# Side-chain preferences of a minibinder against UBC9

The binder covers a surface of the SUMO-conjugating enzyme UBC9 formed by a helix rich in arginine and lysine, the loop that follows it, and neighbouring strands bearing nonpolar side chains. It is a helical minibinder of 82 residues that faces this surface with its third and fourth helices.

Target sequence: MSGIALSRLAQERKAWRKDHPFGFVAVPTKNPDGTMNLMNWECAIPGKKGTPWEGGLFKLRMLFKDDYPSSPPKCKFEPPLFHPNVYPSGTVCLSILEEDKDWRPAITIKQILLGIQELLNEPNIQDPAQAEAYTIYCRGQSQASASCPALCSVSLGACVDGRR

Starting design: GRLRELLEVARQPVDDEELIRRAVEEVEKLSDEELRKIGMYAYLIAYHYSEALDADEEERREILKKGREVIRELIEKLEEIL

Here is the predicted structure of the unmutated complex.
């Protein structure tokens, strides 16, 4: 286990408990023996106010490697979210989560969660991670008012039916 | 129903810690259908309660204050659906 990773994650937990954005959840999981697992966090992201997602809460897991913060965490929606920038596995595709793109060691868990929240409402159509969700999003984008990104329940049924 | 009971508890004029504790007790009695109606608020109330249990005194106070903010929004949601 890396002492640097654990020390950084302990600092992030302390900072998060003092001040975090309303509606967001981030908490380390527990090992089978009841001790805290700082390398595996359960998180939840609220739908941004003023969007169709308002009122929703989207659960995801952050998985840290021993060389954190040199490498970003892997962020997975559980269950997998039907979204153009989310792989079928649930893994989030976002440049700040890619070591060879925009990841920087100074990026905090708070900044990651805020970035993912923004991604939910504003998909990056230049980097699709899931073809089906991308196709449906682009069709919805061409309809009048609604470009409602598929929520879990909507993507399971409503998008297939088309309207409503 | 149980949601009306939760609303009555959420309105009680007690301190932050007692309010959150009582709200958690009522949320634990809700059916799956009732939980679905207040979804994120049930989760957030439980989250702040659990975090407060492990916090030092200063952190505990801030966590519980945030928990009361969640309960204020829950009241608005419940008044809308009830």

All structures and outcomes described here are computational predictions, and none has been tested experimentally. Each design is compared with its parent, the best design up to that point.

## Helix 3 and the adjoining positions

The first design, E51Q, scores far below its parent. The binder's Glu51, on helix 3, forms salt bridges with target Arg13 and Arg17, and a backbone hydrogen bond to Arg17. Glutamine has a similar size but no charge, and the variant cannot be placed reliably on the target. The charge therefore seems important, and Glu51 stays.

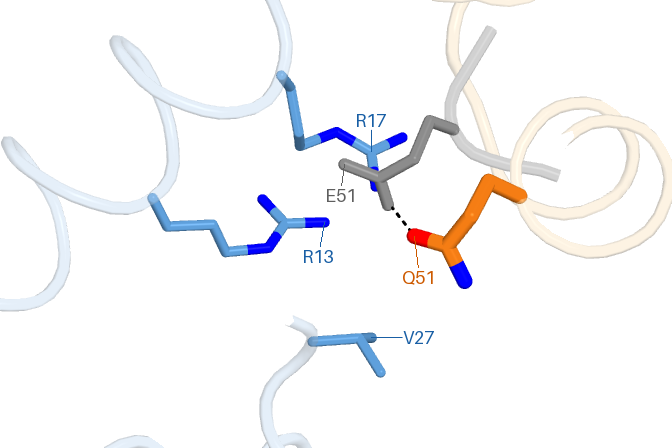
E51Q, with the old side chain in gray, the new one in orange, and target Arg13, Arg17 and Val27 in blue. Here and below, any dashes link polar atoms that lie close in one sampled model; some don't hold up in repeat predictions, and the text doesn't count them.

Y47W is predicted to weaken binding greatly. In the parent, Tyr47 on helix 3 rests against target Val25 and hydrogen-bonds to Trp16 and the backbone of Ala26. Tryptophan is bulkier and lacks the hydroxyl, so it probably cannot reproduce this fit, although its own placement is uncertain.

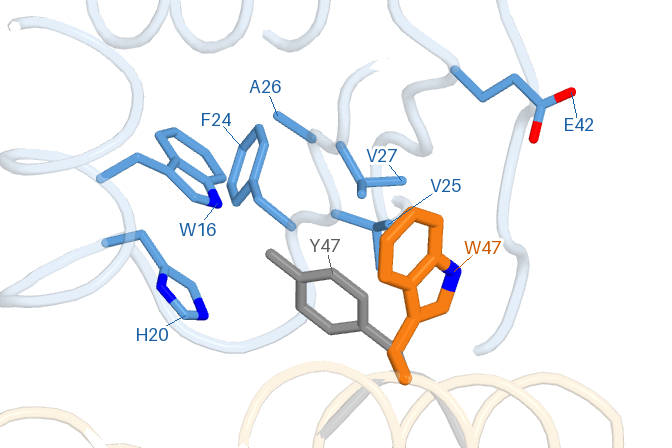
Y47W laid onto the parent's pose, with target Trp16, His20, Phe24, Val25, Ala26, Val27 and Glu42.

Combining A55L with E69I gives a much poorer predicted binder. The parent's Ala55, in the loop after helix 3, only grazes target Arg17, as Glu69 on helix 4 does target Phe22. The larger hydrophobic side chains yield no dependable complex, and the effects of the two changes cannot be separated.

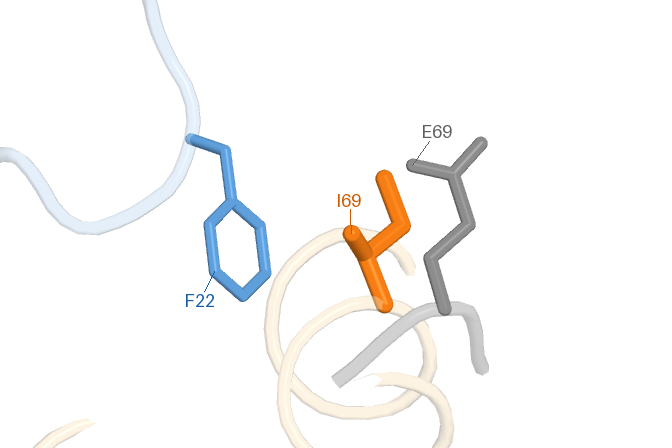
E69I beside target Phe22.

## Positions facing target Arg17 and Phe22

D54P is expected to hurt binding. The binder's Asp54 lies at the end of helix 3, in marginal contact with target Arg17. Proline removes both a negative charge and a backbone hydrogen-bond donor. Either loss could matter, but the variant's position is too uncertain to tell.

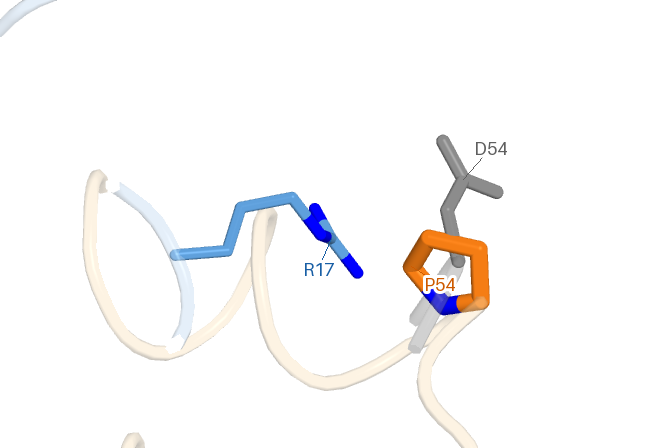
D54P beside target Arg17.

The design carrying E69P scores below the parent and has no trustworthy docked arrangement. Since the binder's Glu69 only brushes target Phe22, the cost may come less from that contact than from proline distorting helix 4.

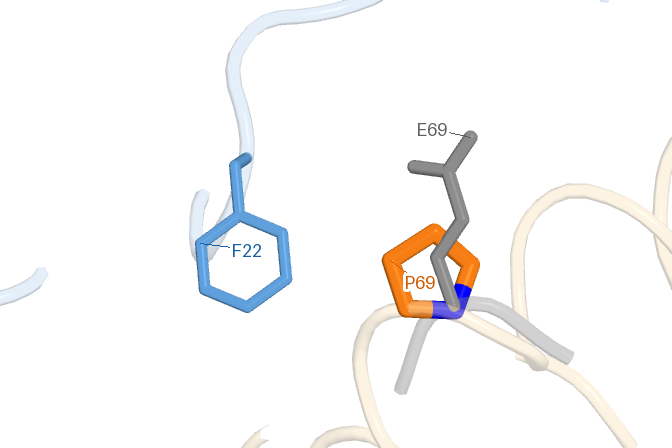
E69P near target Phe22.

V70N is predicted to be severely damaging. The parent's Val70, on helix 4, lies against the ring of target Phe22, whereas the asparagine variant finds no convincing placement. A polar amide is costly to shield from water and is probably a poor partner for this aromatic surface.

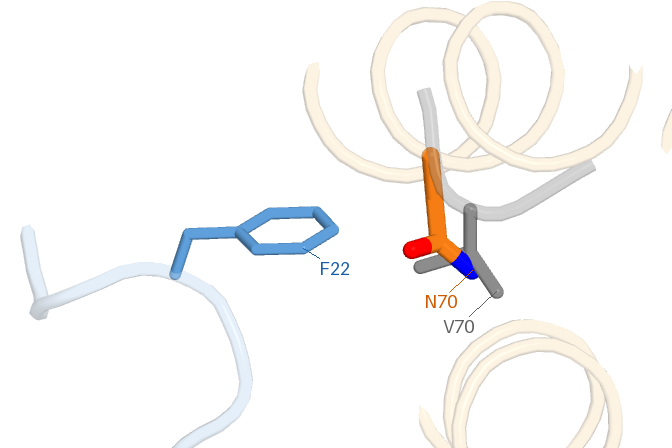
V70N next to target Phe22.

With D54F, the design scores far below its parent. The binder's light contact between Asp54 and target Arg17 gives way to an ill-defined complex. As with proline, an acid is lost near a basic surface, and the bulky ring may add a further penalty.

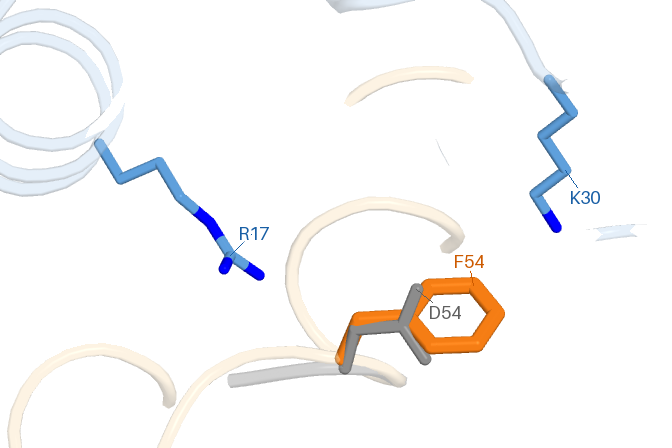
D54F laid onto the parent's pose, with target Arg17 and Lys30.

Together, E51K and D54E are predicted to weaken binding sharply, and no reliable pose emerges. Lysine puts a positive charge where the binder's Glu51 pairs with target Arg13 and Arg17, while Glu54 lengthens the acid near Arg17. Repulsion at position 51 would agree with the E51Q result, but neither change is tested alone. The starting design remains the parent.

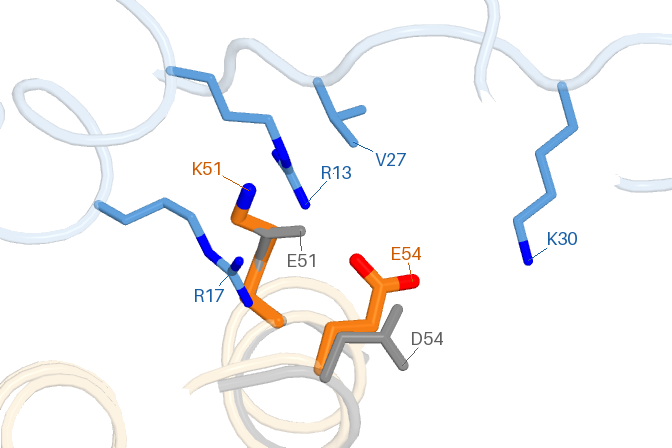
E51K and D54E laid onto the parent's pose, with target Arg13, Arg17, Val27 and Lys30.

## Helix 4 along the target's basic helix and loop

K66Y is predicted to strengthen binding, and this design becomes the parent. The binder's Lys66 forms a salt bridge with target Asp19 and leans on His20. Tyrosine keeps the His20 contact and hydrogen-bonds to Asp19 and the His20 backbone. Elsewhere, binder Glu58 gains a salt bridge with target Lys18, and binder Glu69 settles against target Phe22. A ring with a polar tip appears to suit this loop better than a flexible charged chain, perhaps because it combines a broad packing face with hydrogen bonding.

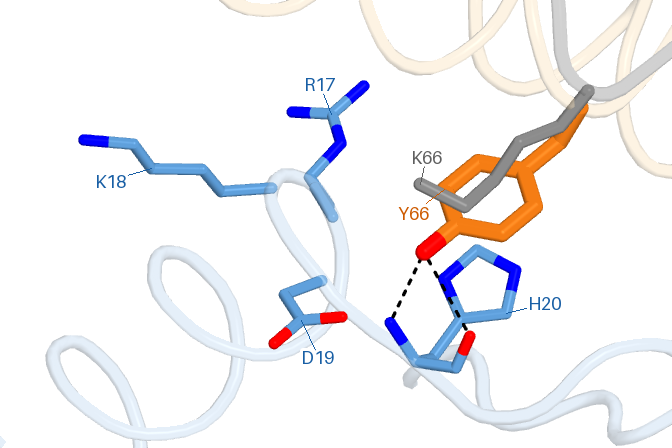
K66Y with target Arg17, Lys18, Asp19 and His20.

E62A scores above this parent and is carried forward. The binder's Glu62 scarcely reaches target Arg17 and Lys18, whereas Ala62 sits against Lys18. In addition, binder Asp54 gains a salt bridge with target Arg17, while binder Glu58 and Glu59 come to rest on target Lys18 and Arg17, respectively. The small side chain plausibly lets its neighbours fit more closely, which suggests that an acid near basic residues is useful only if well placed.

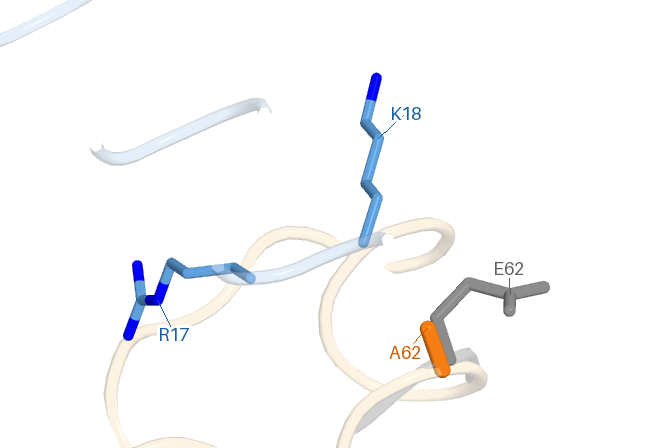
E62A facing target Arg17 and Lys18.

E59I makes a far poorer predicted binder and is dropped. The binder's Glu59 lies against target Arg17 and Lys18 and forms salt bridges with Lys14 and Arg17. Isoleucine retains the packing but cannot pair with these charges, which probably explains much of the decline. Also lost are the salt bridge from binder Asp32 to target Arg163 and the contact of binder Ile63 with target Arg17.

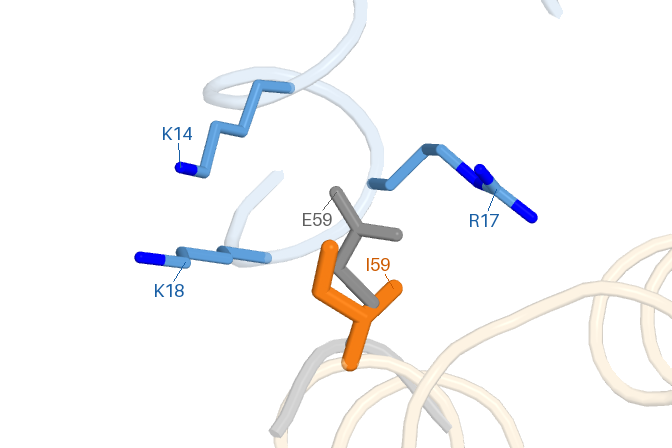
E59I with target Lys14, Arg17 and Lys18.

E69R is expected to help binding and joins the retained changes. The old glutamate and the new arginine both lie against target Phe22, so the contacts do not explain the gain. Arginine can interact favourably with aromatic rings and, unlike proline, suits a helix, but these remain possible reasons only.

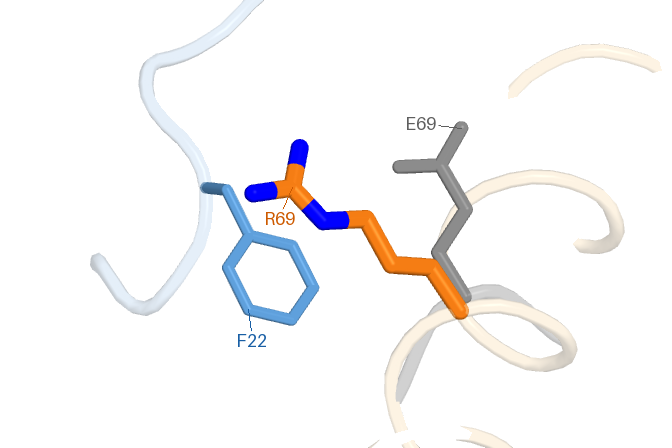
E69R alongside target Phe22.

## The rim and positions away from the target

L35W is predicted to be tolerated, scoring about level with the parent, and is not adopted. At this position early in the binder's helix 3, leucine and tryptophan both contact target Arg163. The larger ring finds no new partner, and binder Met40 loses its contact with target Leu57.

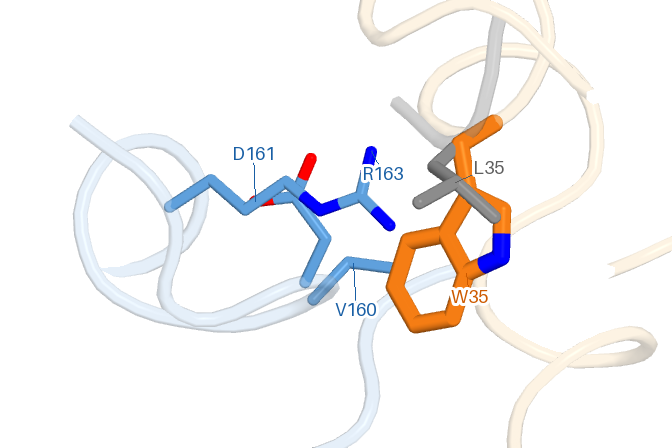
L35W with target Val160, Asp161 and Arg163.

The pair A52S and R60K is predicted to be advantageous, and both changes pass into the parent. Neither binder position, 52 on helix 3 or 60 on helix 4, touches the target consistently before or after. The contacts offer no explanation, and neither change can be credited alone.

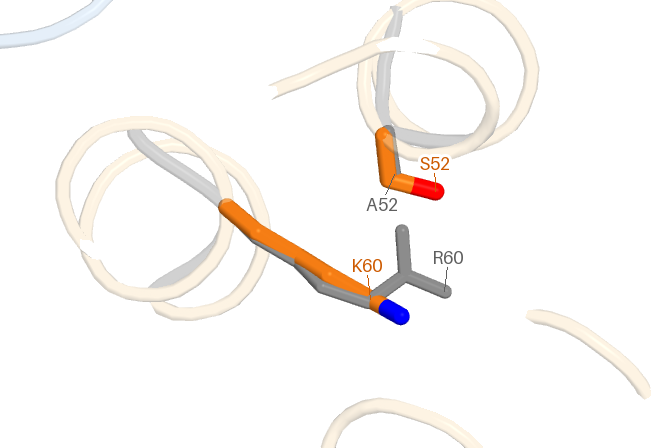
A52S and R60K, with no target residue close enough to be drawn.

R36N scores about the same as the parent, which is kept. The binder's Arg36, on helix 3, sits near the like charge of target Arg163, while asparagine makes no persistent contact. Any repulsion between the arginines thus seems to cost little.

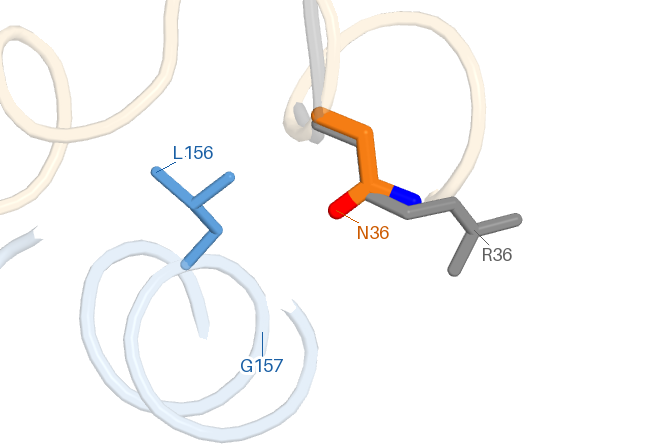
R36N, with the parent laid onto the new pose, near target Leu156 and Gly157.

## The contact with target Lys18

A62R scores far below the parent and is discarded. Arginine contacts target Lys18, as alanine does, but the binder shifts. Its Glu58 loses both packing and a salt bridge with Lys18, and its Tyr66 leaves target Phe22. A salt bridge gained between binder Glu51 and target Arg13, and a hydrogen bond between binder Tyr66 and target Asp19, do not compensate. Alanine outscores long side chains of either charge, which suggests that space is limited here; arginine may also be repelled by the basic helix.

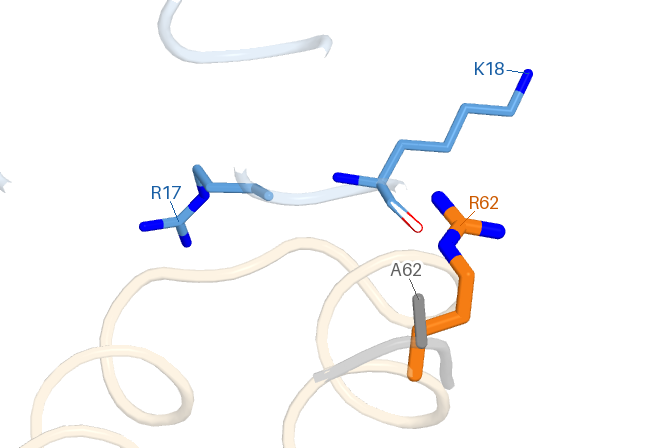
A62R facing target Arg17 and Lys18.

## The whole interface

The best design carries A52S, R60K, E62A, K66Y and E69R. It scores far above the starting design, and its interface is predicted with confidence.

Final design: GRLRELLEVARQPVDDEELIRRAVEEVEKLSDEELRKIGMYAYLIAYHYSESLDADEEEKRAILKYGRRVIRELIEKLEEIL

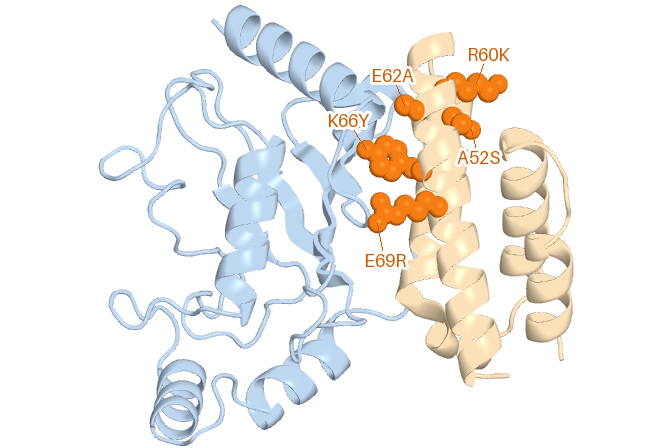
The final complex, with the target in pale blue, the binder in pale orange, and side chains that differ from the start as orange spheres.

Against the target's Arg13, Lys14, Arg17 and Lys18, the predictions favor well-placed acids. The evidence is clearest for binder Glu51 and Glu59, with Asp54, Asp56 and Glu58 also forming salt bridges in the final model. Among these charges, binder position 62 does best with a small side chain, alanine.

Across the target's loop and strands, the predictions favor tyrosine at binder positions 47 and 66, where it both packs and hydrogen-bonds. Around target Phe22, they favor the binder's nonpolar Val70 together with Arg69. Binder Met40, Tyr43, Leu44 and Glu73 add packing, although no design varies them.

The changes to avoid, on these predictions, are removing the charge at binder positions 51, 54 or 59, enlarging Tyr47 to tryptophan, placing a long charged side chain at 62, putting a polar amide at 70, and introducing proline into the contacting helices.